# Swapping nanobody residues against a Methylobacterium gregans blue-light-activated protein

The target was a blue-light-activated protein from Methylobacterium gregans, possibly just one domain of it.

Target sequence: MNAHLPAPSPVVLVVEDESLVRMVAVDILEDEGFTILEAANADEAWAILEGRADIGVLFTDVNMPGMMDGLALATLVAERWPHIRLVITSGRRGFGNSEMPDNGQFVQKPYRQIDLMSAIAHAA

The site lay along the target's helix from S19 to D31, together with the neighboring E18 and a second patch running from P110 to Q113. The binder was a 118-residue nanobody.

Starting design: QVQLVESGGGLVQAGGSLRLSCAASGSLFSFLGIGWYRQAPGKERELVAAILIRSNGLYYADSVKGRFTISRDNAKNTVYLQMNSLKPEDTAVYYCAAKRRADYQLYWGQGTQVTVSS

Predicted complex (target, then binder):
């Protein structure tokens, strides 16, 4: 094993409850060469995380239905899998760095494709 | 400003066909993706079919695979949903929705009613 070799592209877990929005995000990220896993809510995301060791980035929207929103999910993920980089988006006011786990990146909506890619790159 | 106008809904017998149209106020290339949602009374809204504009990726819900076809006419800035072999369970208000490239916002039409009688 050589620590100087480039690491494989991380597997990105995309968590988004709105189907068309999720499909668009996946399309953009796949075009950039990432391997993508999808979840519609925090419960699906958690099940995937427990079943996979190769997830390197969690991309989640704060606004999700269910008992757990995206910020709560990200906080628990940071605790359980500290190696996973977090990219969190929101259209709601009041979210900022003070509400984030230390290893999280915040992307305020609205954002463009380049803003998303920049956040993912910094997470890696 | 984005406007999406649905048309083509109506009353049809089970087994029949309808074609829905979603006319956009501008070029379809201004969107990342366009899809058809439906919402039956008392149920959550669900994505039925979608087309990703750059990649031409297609999506169909399992309940409509083989019966519904999404397509587009770029010259007319219009997306279509051809619905064949309609069932009473397809009865719903159908909405066109589009994700805009410039602001990354999701825009909705006003909806068109589809009613399938048994």
């Amino acid at each position: 094993m050589n620590a100087h070799l480039p690491a494989p592209s991380p597997v990105v877990l995309v968590v988004e409850d709105e189907s068309l929005v999720r499909m668009v995000a996946v399309d953009i990220l796949e075009d950039e060469g990432f391997t993508i896993l999808e979840a519609a809510n925090a419960d699906e995301a958690w099940a995937i995380l427990e079943g996979r060791a190769d997830i390197g980035v969690l991309f989640t929207d704060v606004n999700m239905p269910g008992m757990m929103d995206g910020l709560a999910l990200a906080t628990l993920v940071a605790e359980r899998w500290p190696h996973i980089r977090l990219v969190i988006t929101s259209g709601r006011r009041g979210f900022g760095n003070s509400e984030m786990p230390d290893n999280g990146q915040f992307v305020q909506k609205p954002y463009r494709q380049i803003d998303l890619m920049s956040a993912i790159a910094h997470a890696a | 400003q984005v406007q999406l106008v649905e048309s083509g809904g109506g009353l049809v017998q089970a087994g029949g066909s309808l074609r829905l149209s979603c006319a956009a106020s501008g070029s379809l290339f201004s969107f990342l993706g366009i899809g058809w949602y439906r919402q039956a009374p008392g149920k959550e809204r669900e994505l039925v079919a979608a087309i990703l504009i750059r990649s031409n990726g297609l999506y169909y819900a399992d309940s409509v695979k083989g019966r519904f076809t999404i397509s587009r006419d770029n010259a007319k800035n219009t997306v279509y949903l051809q619905m064949n072999s309609l069932k009473p369970e397809d009865t719903a208000v159908y909405y066109c929705a589009a994700k805009r490239r410039a602001d990354y916002q999701l825009y909705w039409g006003q909806g068109t009613q589809v009613t399938v009688s048994s």

All structures and outcomes here came from model predictions rather than experiments. Each variant was built on the best design so far and compared with it. Swaps were always in the binder, and numbering runs sequentially along each chain, with no antibody scheme.

## Variant 1: positions 32 and 106

Swapping L to V at position 32 and L to Q at position 106 made predicted affinity much lower. In the starting design, L32 in CDR1 rested on the target's V24, and L106 in CDR3 on its E18. One swap shortened a nonpolar side chain and the other introduced a polar one. The model could not place this variant confidently, so neither could be singled out.

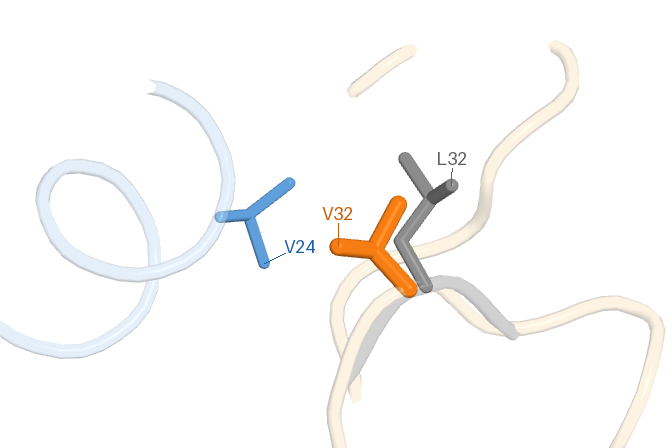
L to V at position 32 near the target's V24, overlaid on the earlier pose, with the old side chain gray, the new one orange and target residues blue. Each close-up shows one of several predicted models, with close polar atoms joined by dashes; only those that persist from model to model count as bonds in the text.

## Variant 2: positions 54 and 103's loops

S to D at position 55, with D to Y at position 103, left computed binding about the same. In CDR2, S55 had hydrogen-bonded to the target's D27, whereas D55 put a like charge beside it. Y103 only grazed the target's Y111, while binder L106 gained contact with target L20. The likely repulsion may have been mild or offset. The starting design was kept.

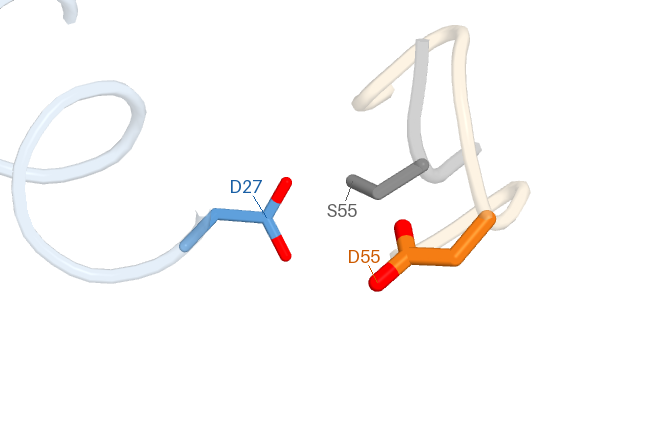
S to D at position 55, beside the target's D27.

## Variant 3: positions 33 and 59

The predicted effect of G to M at position 33 plus Y to S at position 59 was strongly negative. G33 had sat at the edge of contact with the target's L20 and V24, and Y59 in CDR2 had covered its M23. No reliable pose emerged. Methionine may have crowded the helix, or losing the aromatic ring may have been costly.

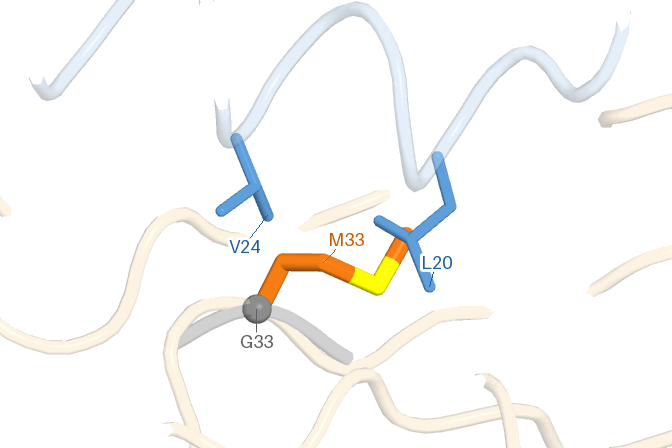
G to M at position 33, overlaid on the earlier pose with the target's L20 and V24.

## Variant 4: position 50

On its own, A to T at position 50 was predicted to be severely damaging. This CDR2 alanine had nestled against the target's M23, and the variant had no dependable binding mode. Threonine adds both bulk and a hydroxyl, which may have suited this close, nonpolar spot poorly.

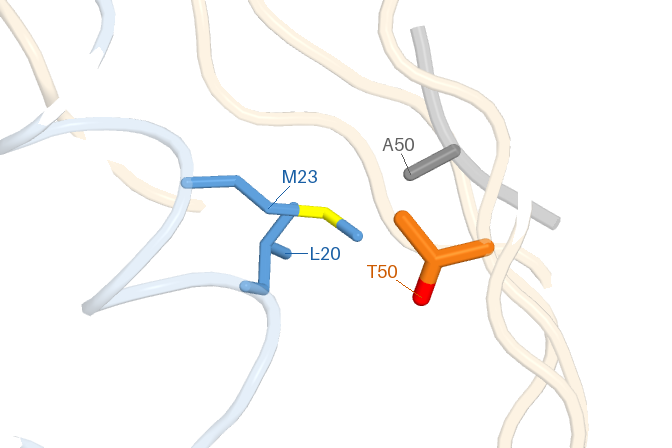
A to T at position 50, with the target's L20 and M23.

## Variant 5: positions 35 and 54

Computed binding went down sharply with G to W at position 35 and R to S at position 54. G35 had lain just next to the target's L20, while R54 in CDR2 formed salt bridges with its D27 and D31. The model found no convincing complex. Either a large ring in a glycine's space or the missing positive charge could have been responsible.

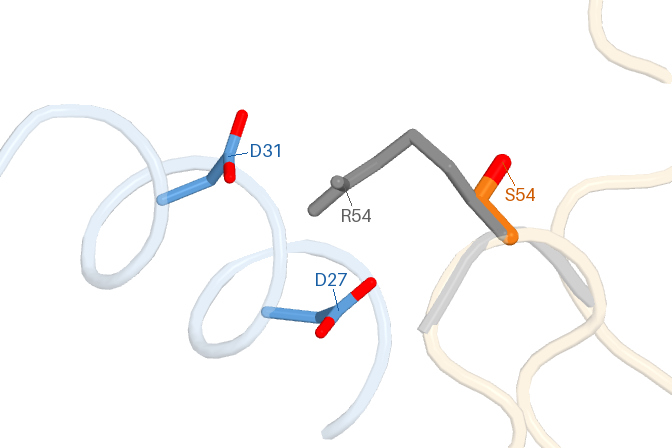
R to S at position 54, overlaid on the earlier pose with the target's D27 and D31.

## Variant 6: positions 54 and 55

With R to F at position 54 and S to F at position 55, predicted affinity was far lower. Phenylalanine could replace neither the arginine's salt bridges to the target's D27 and D31 nor the serine's hydrogen bond to D27. The pose was uncertain, but nonpolar rings were plausibly poor partners for this acidic patch.

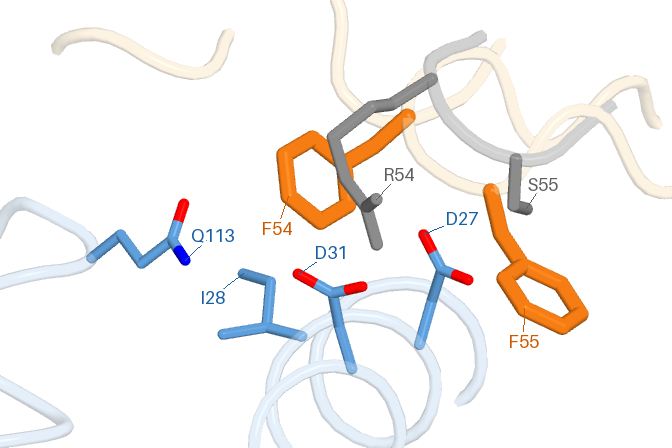
R to F at position 54 and S to F at position 55, overlaid on the earlier pose with the target's D27, I28, D31 and Q113.

## Variant 7: positions 32 and 97

Pairing L to Y at position 32 with A to F at position 97 had a large negative predicted effect. L32 had leaned on the target's V24, and A97, at the base of CDR3, had only brushed its L20. Both swaps added an aromatic ring and either might have caused crowding, but there was no trustworthy structure to check.

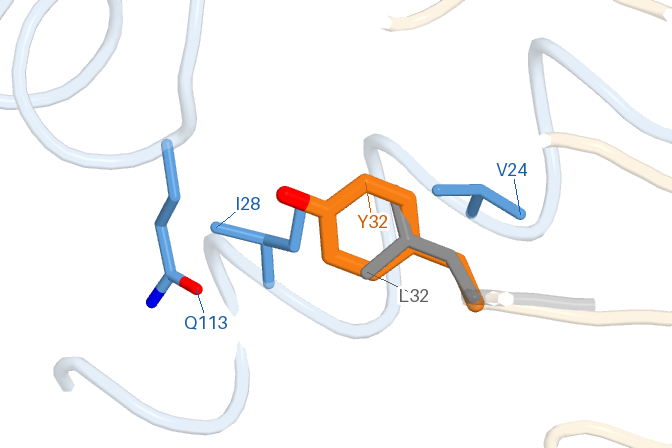
L to Y at position 32, overlaid on the earlier pose with the target's V24, I28 and Q113.

## Variant 8: positions 105 and 106

Q to R at position 105 and L to H at position 106 were together predicted to be very damaging. Q105 had made no consistent contact, whereas L106 lay against the target's E18. The variant could not be positioned with confidence. As in variant 1, a more polar residue had replaced L106, hinting that its nonpolar character mattered. The starting design remained the best design so far.

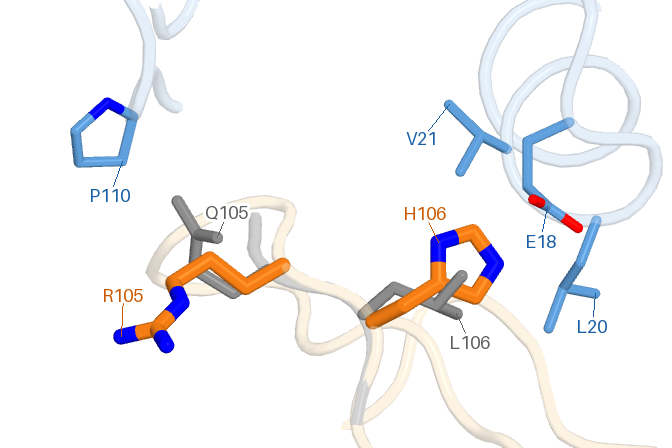
Q to R at position 105 and L to H at position 106, overlaid on the earlier pose with the target's E18, L20, V21 and P110.

## Variant 9: positions 32 and 104

After L to F at position 32 and Y to D at position 104, computed binding went up. F32 kept the leucine's contact with the target's V24 and reached I28, a turn further along the helix. D104 gave up the tyrosine's packing against target Y111, while binder L106 picked up target L20. Wider nonpolar coverage may have helped, though neither swap was tested alone here. Both were carried forward.

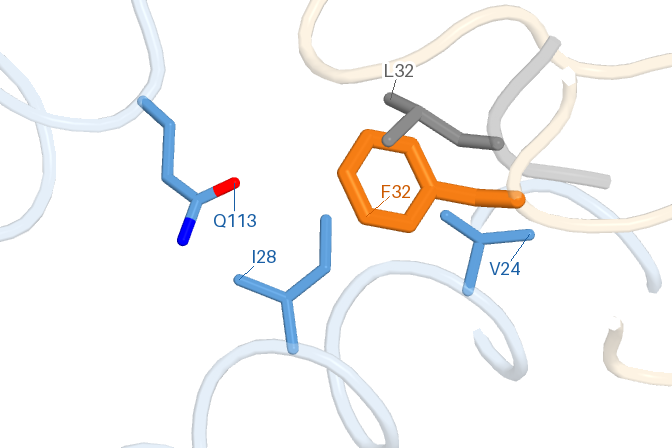
L to F at position 32, with the target's V24, I28 and Q113.

## Variant 10: positions 99 and 104

The predicted effect was positive for K to V at position 99 combined with D to L at position 104, both in CDR3. K99 had lain across the target's V21 and V24, and valine added L20 to those contacts. Where D104 had found no stable partner, leucine packed against target Y111 and R112. Binder Q105 also settled onto target P110.

Trading charged side chains for nonpolar ones probably suited this largely greasy surface, since burying an unpaired charge is costly. This variant became the best design so far.

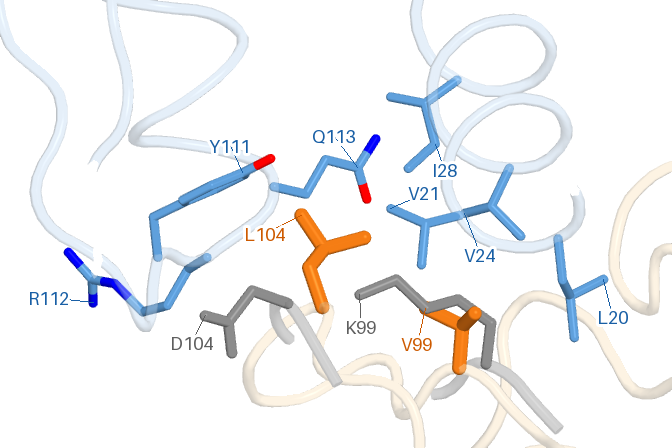
K to V at position 99 and D to L at position 104, with the target's L20, V21, V24, I28, Y111, R112 and Q113.

## Variant 11: positions 34 and 52

Predicted affinity was lower with I to Y at position 34 and L to N at position 52. Position 34 hardly met the target's L20 with either side chain. L52 in CDR2 had spanned target M23, V24 and D27, whereas asparagine offered only a hydrogen bond to D27. Binder S55 lost its own bond to D27, though L104 reached target I28. Reduced packing or poor accommodation of the tyrosine could have explained the result, and both swaps were dropped.

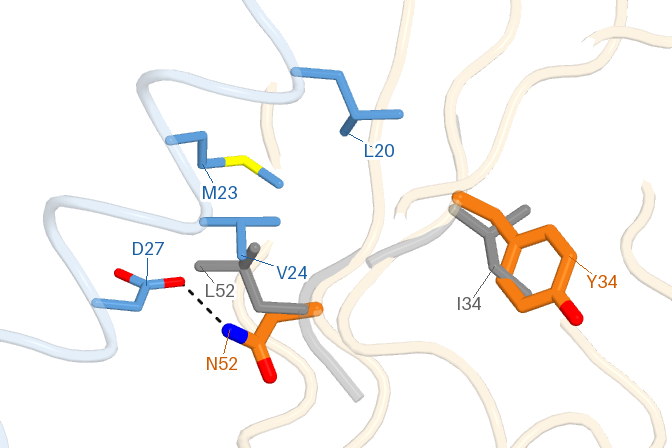
I to Y at position 34 and L to N at position 52, with the target's L20, M23, V24 and D27.

## Variant 12: position 33

G to A at position 33 was predicted to be advantageous. Glycine had only skimmed the target's L20 and V24, but the added methyl group packed against L20, presumably filling a small gap. Binder L47 also gained target L20, and L104 gained target I28. Meanwhile, L52 let go of target V24 and S55 lost its hydrogen bond to D27, suggesting that bond was dispensable. A33 joined the best design so far.

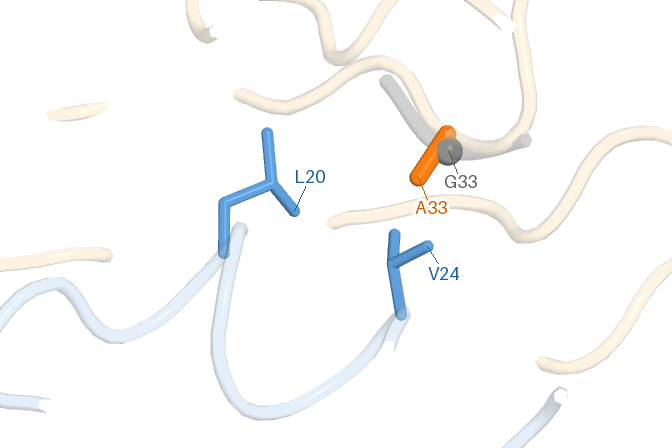
G to A at position 33, with the target's L20 and V24.

## Variant 13: position 50

Computed binding dropped steeply after A to L at position 50. By then, A50 made only glancing contact with the target's L20 and M23. Leucine packed against both, but binder A33 and L47 lost their hold on L20, with L47 shifting to M23. The longer side chain seemed to displace its neighbors' better contacts, and the alanine stayed.

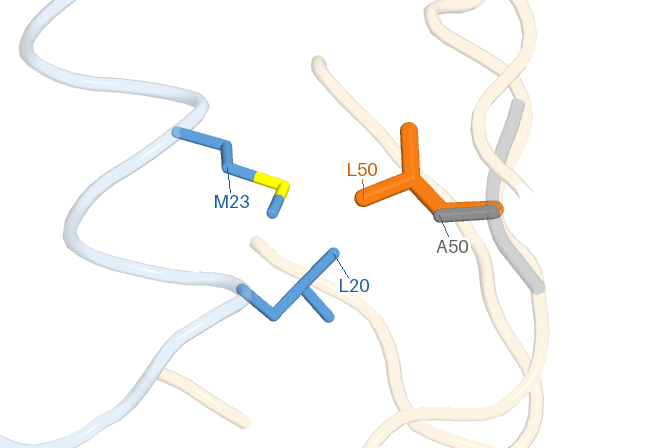
A to L at position 50, with the target's L20 and M23.

## Variant 14: positions 50 and 52

A to V at position 50 together with L to N at position 52 was predicted to be tolerated, with no clear change. V50 packed against the target's L20 and M23, and N52 replaced leucine's packing on target D27 with a hydrogen bond. Binder A33 lost target L20, and V99 lost target V21.

Valine matches threonine in size, so the hydroxyl may have been the trouble in variant 4, although the surrounding residues differed. Neither swap was kept.

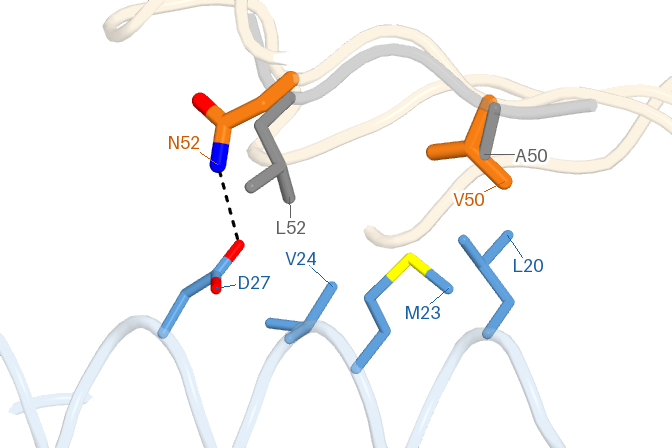
A to V at position 50 and L to N at position 52, with the target's L20, M23, V24 and D27.

## Variant 15: position 32

Predicted affinity was essentially unchanged by F to V at position 32. The ring had been touching the target's V24, I28 and Q113, and valine retained only V24. The extra reach was therefore apparently unnecessary in this design, perhaps because binder L104 also covered I28. That cast more suspicion on Q106 in variant 1. F32 was retained.

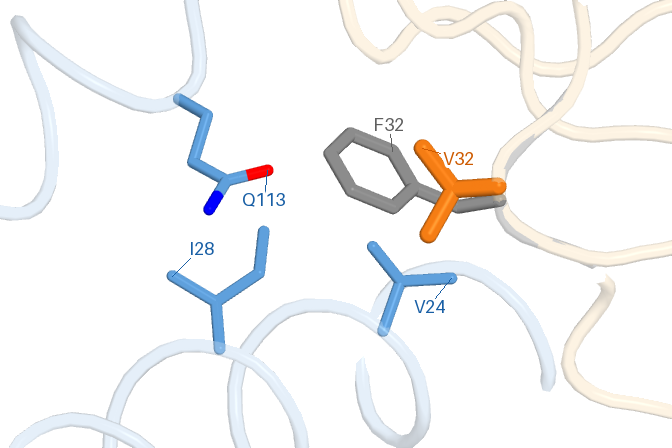
F to V at position 32, with the target's V24, I28 and Q113.

## Variant 16: positions 33 and 106

The combination of A to K at position 33 and L to F at position 106 sent computed binding far down. F106 met the same target residues as leucine had: E18, L20 and V21. K33, however, lay on target V24 instead of L20, and binder F32 lost V24, I28 and Q113.

New contacts from binder R101, including a salt bridge to target D27, did not compensate. A long, charged residue in the alanine's small space was the likelier cause, and the variant was set aside.

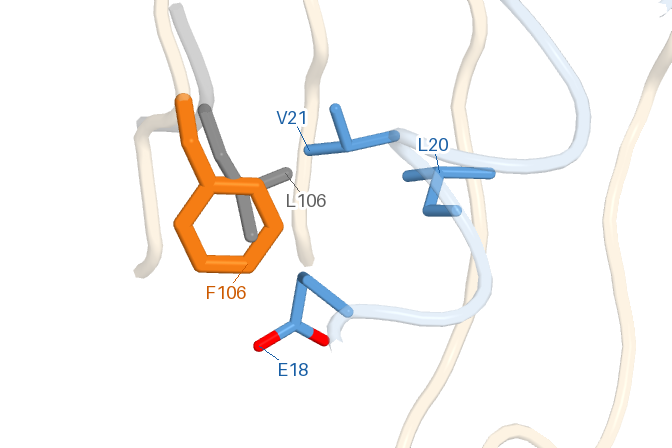
L to F at position 106, with the target's E18, L20 and V21.

## Variant 17: positions 33 and 103

For A to S at position 33 with D to P at position 103, the predicted effect was heavily negative. Serine lost the alanine's packing on the target's L20, and binder F32 again came away from target V24, I28 and Q113.

CDR3 actually gained contacts. P103 packed against target P110, Y111 and R112, where aspartate had made little contact. L104 formed a backbone hydrogen bond with target Y111, and R101 a salt bridge with target D31. A rearranged CDR3 may have come at the expense of CDR1's fit. Neither swap was carried forward.

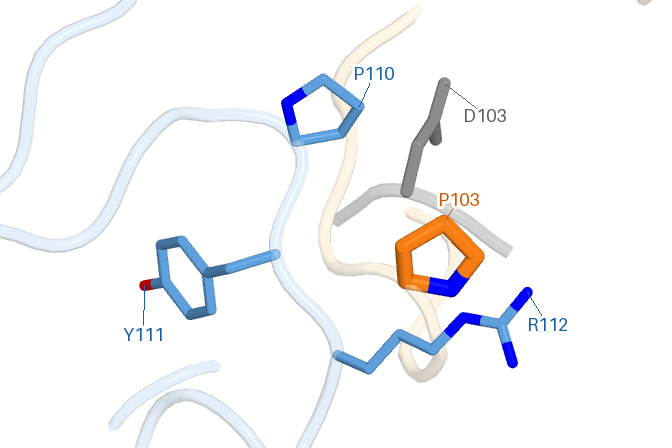
D to P at position 103, with the target's P110, Y111 and R112.

## Variant 18: positions 104 and 105

Swapping L to N at position 104 and Q to R at position 105 lowered predicted affinity. L104 had bridged the target's I28, Y111 and R112. Asparagine packed against and hydrogen-bonded to Y111 but lost the others, and R105 kept little of glutamine's contact with target P110. The new hydrogen bond probably did not repay the lost packing, and the variant was not kept.

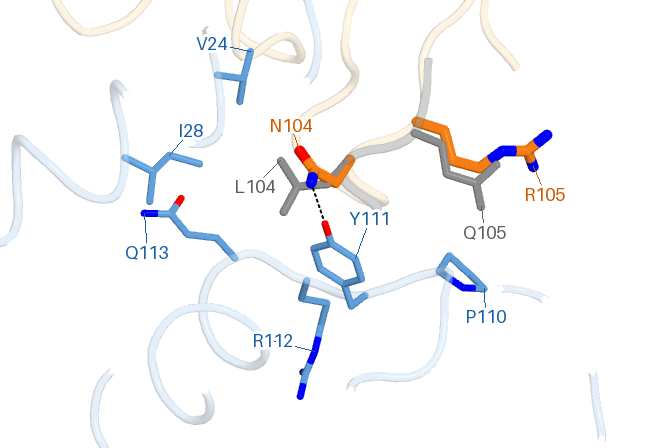
L to N at position 104 and Q to R at position 105, with the target's V24, I28, P110, Y111, R112 and Q113.

## The final design and what this target wants

The best design overall was variant 12, with a confidently modelled interface and much higher predicted affinity than the start. Its net swaps were L to F at position 32, G to A at position 33, K to V at position 99 and Y to L at position 104.

Final design: QVQLVESGGGLVQAGGSLRLSCAASGSLFSFFAIGWYRQAPGKERELVAAILIRSNGLYYADSVKGRFTISRDNAKNTVYLQMNSLKPEDTAVYYCAAVRRADLQLYWGQGTQVTVSS

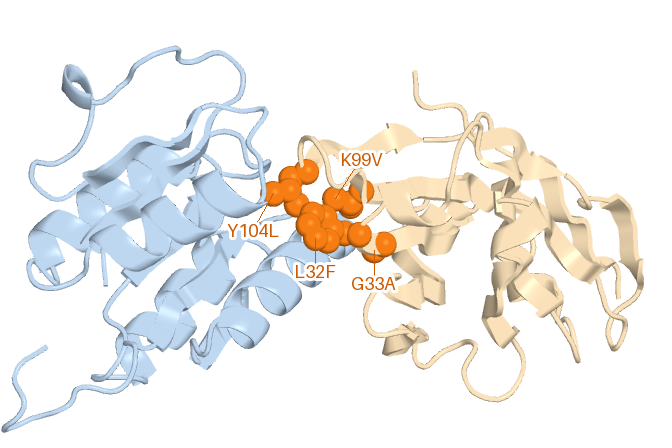
The whole final complex, with the target pale blue, the binder pale orange and side chains that differ from the start as orange spheres.

The predictions favored close nonpolar packing around the target's L20, V21 and V24, supplied by binder A33, L47, V99 and L106. Alanine at position 33 was the one gain isolated to a single swap. Position 32 accepted either phenylalanine or valine against target V24. Leucine at position 104 linked target I28 to Y111 and R112, with binder Q105 resting on target P110.

Around that core, the favored design kept binder R54 paired with the target's acidic D27 and D31, L52 against D27, and Y59 over M23. Framework Y37, never varied, hydrogen-bonded to target E18 and the backbone of L20.

The predictions argued against threonine or leucine at position 50. More tentatively, because these swaps came in pairs, they disfavored long or polar residues at position 33, polar ones at position 106, and removing R54. Above all, they did not reward new contacts that came with a loss of existing packing on the target's helix.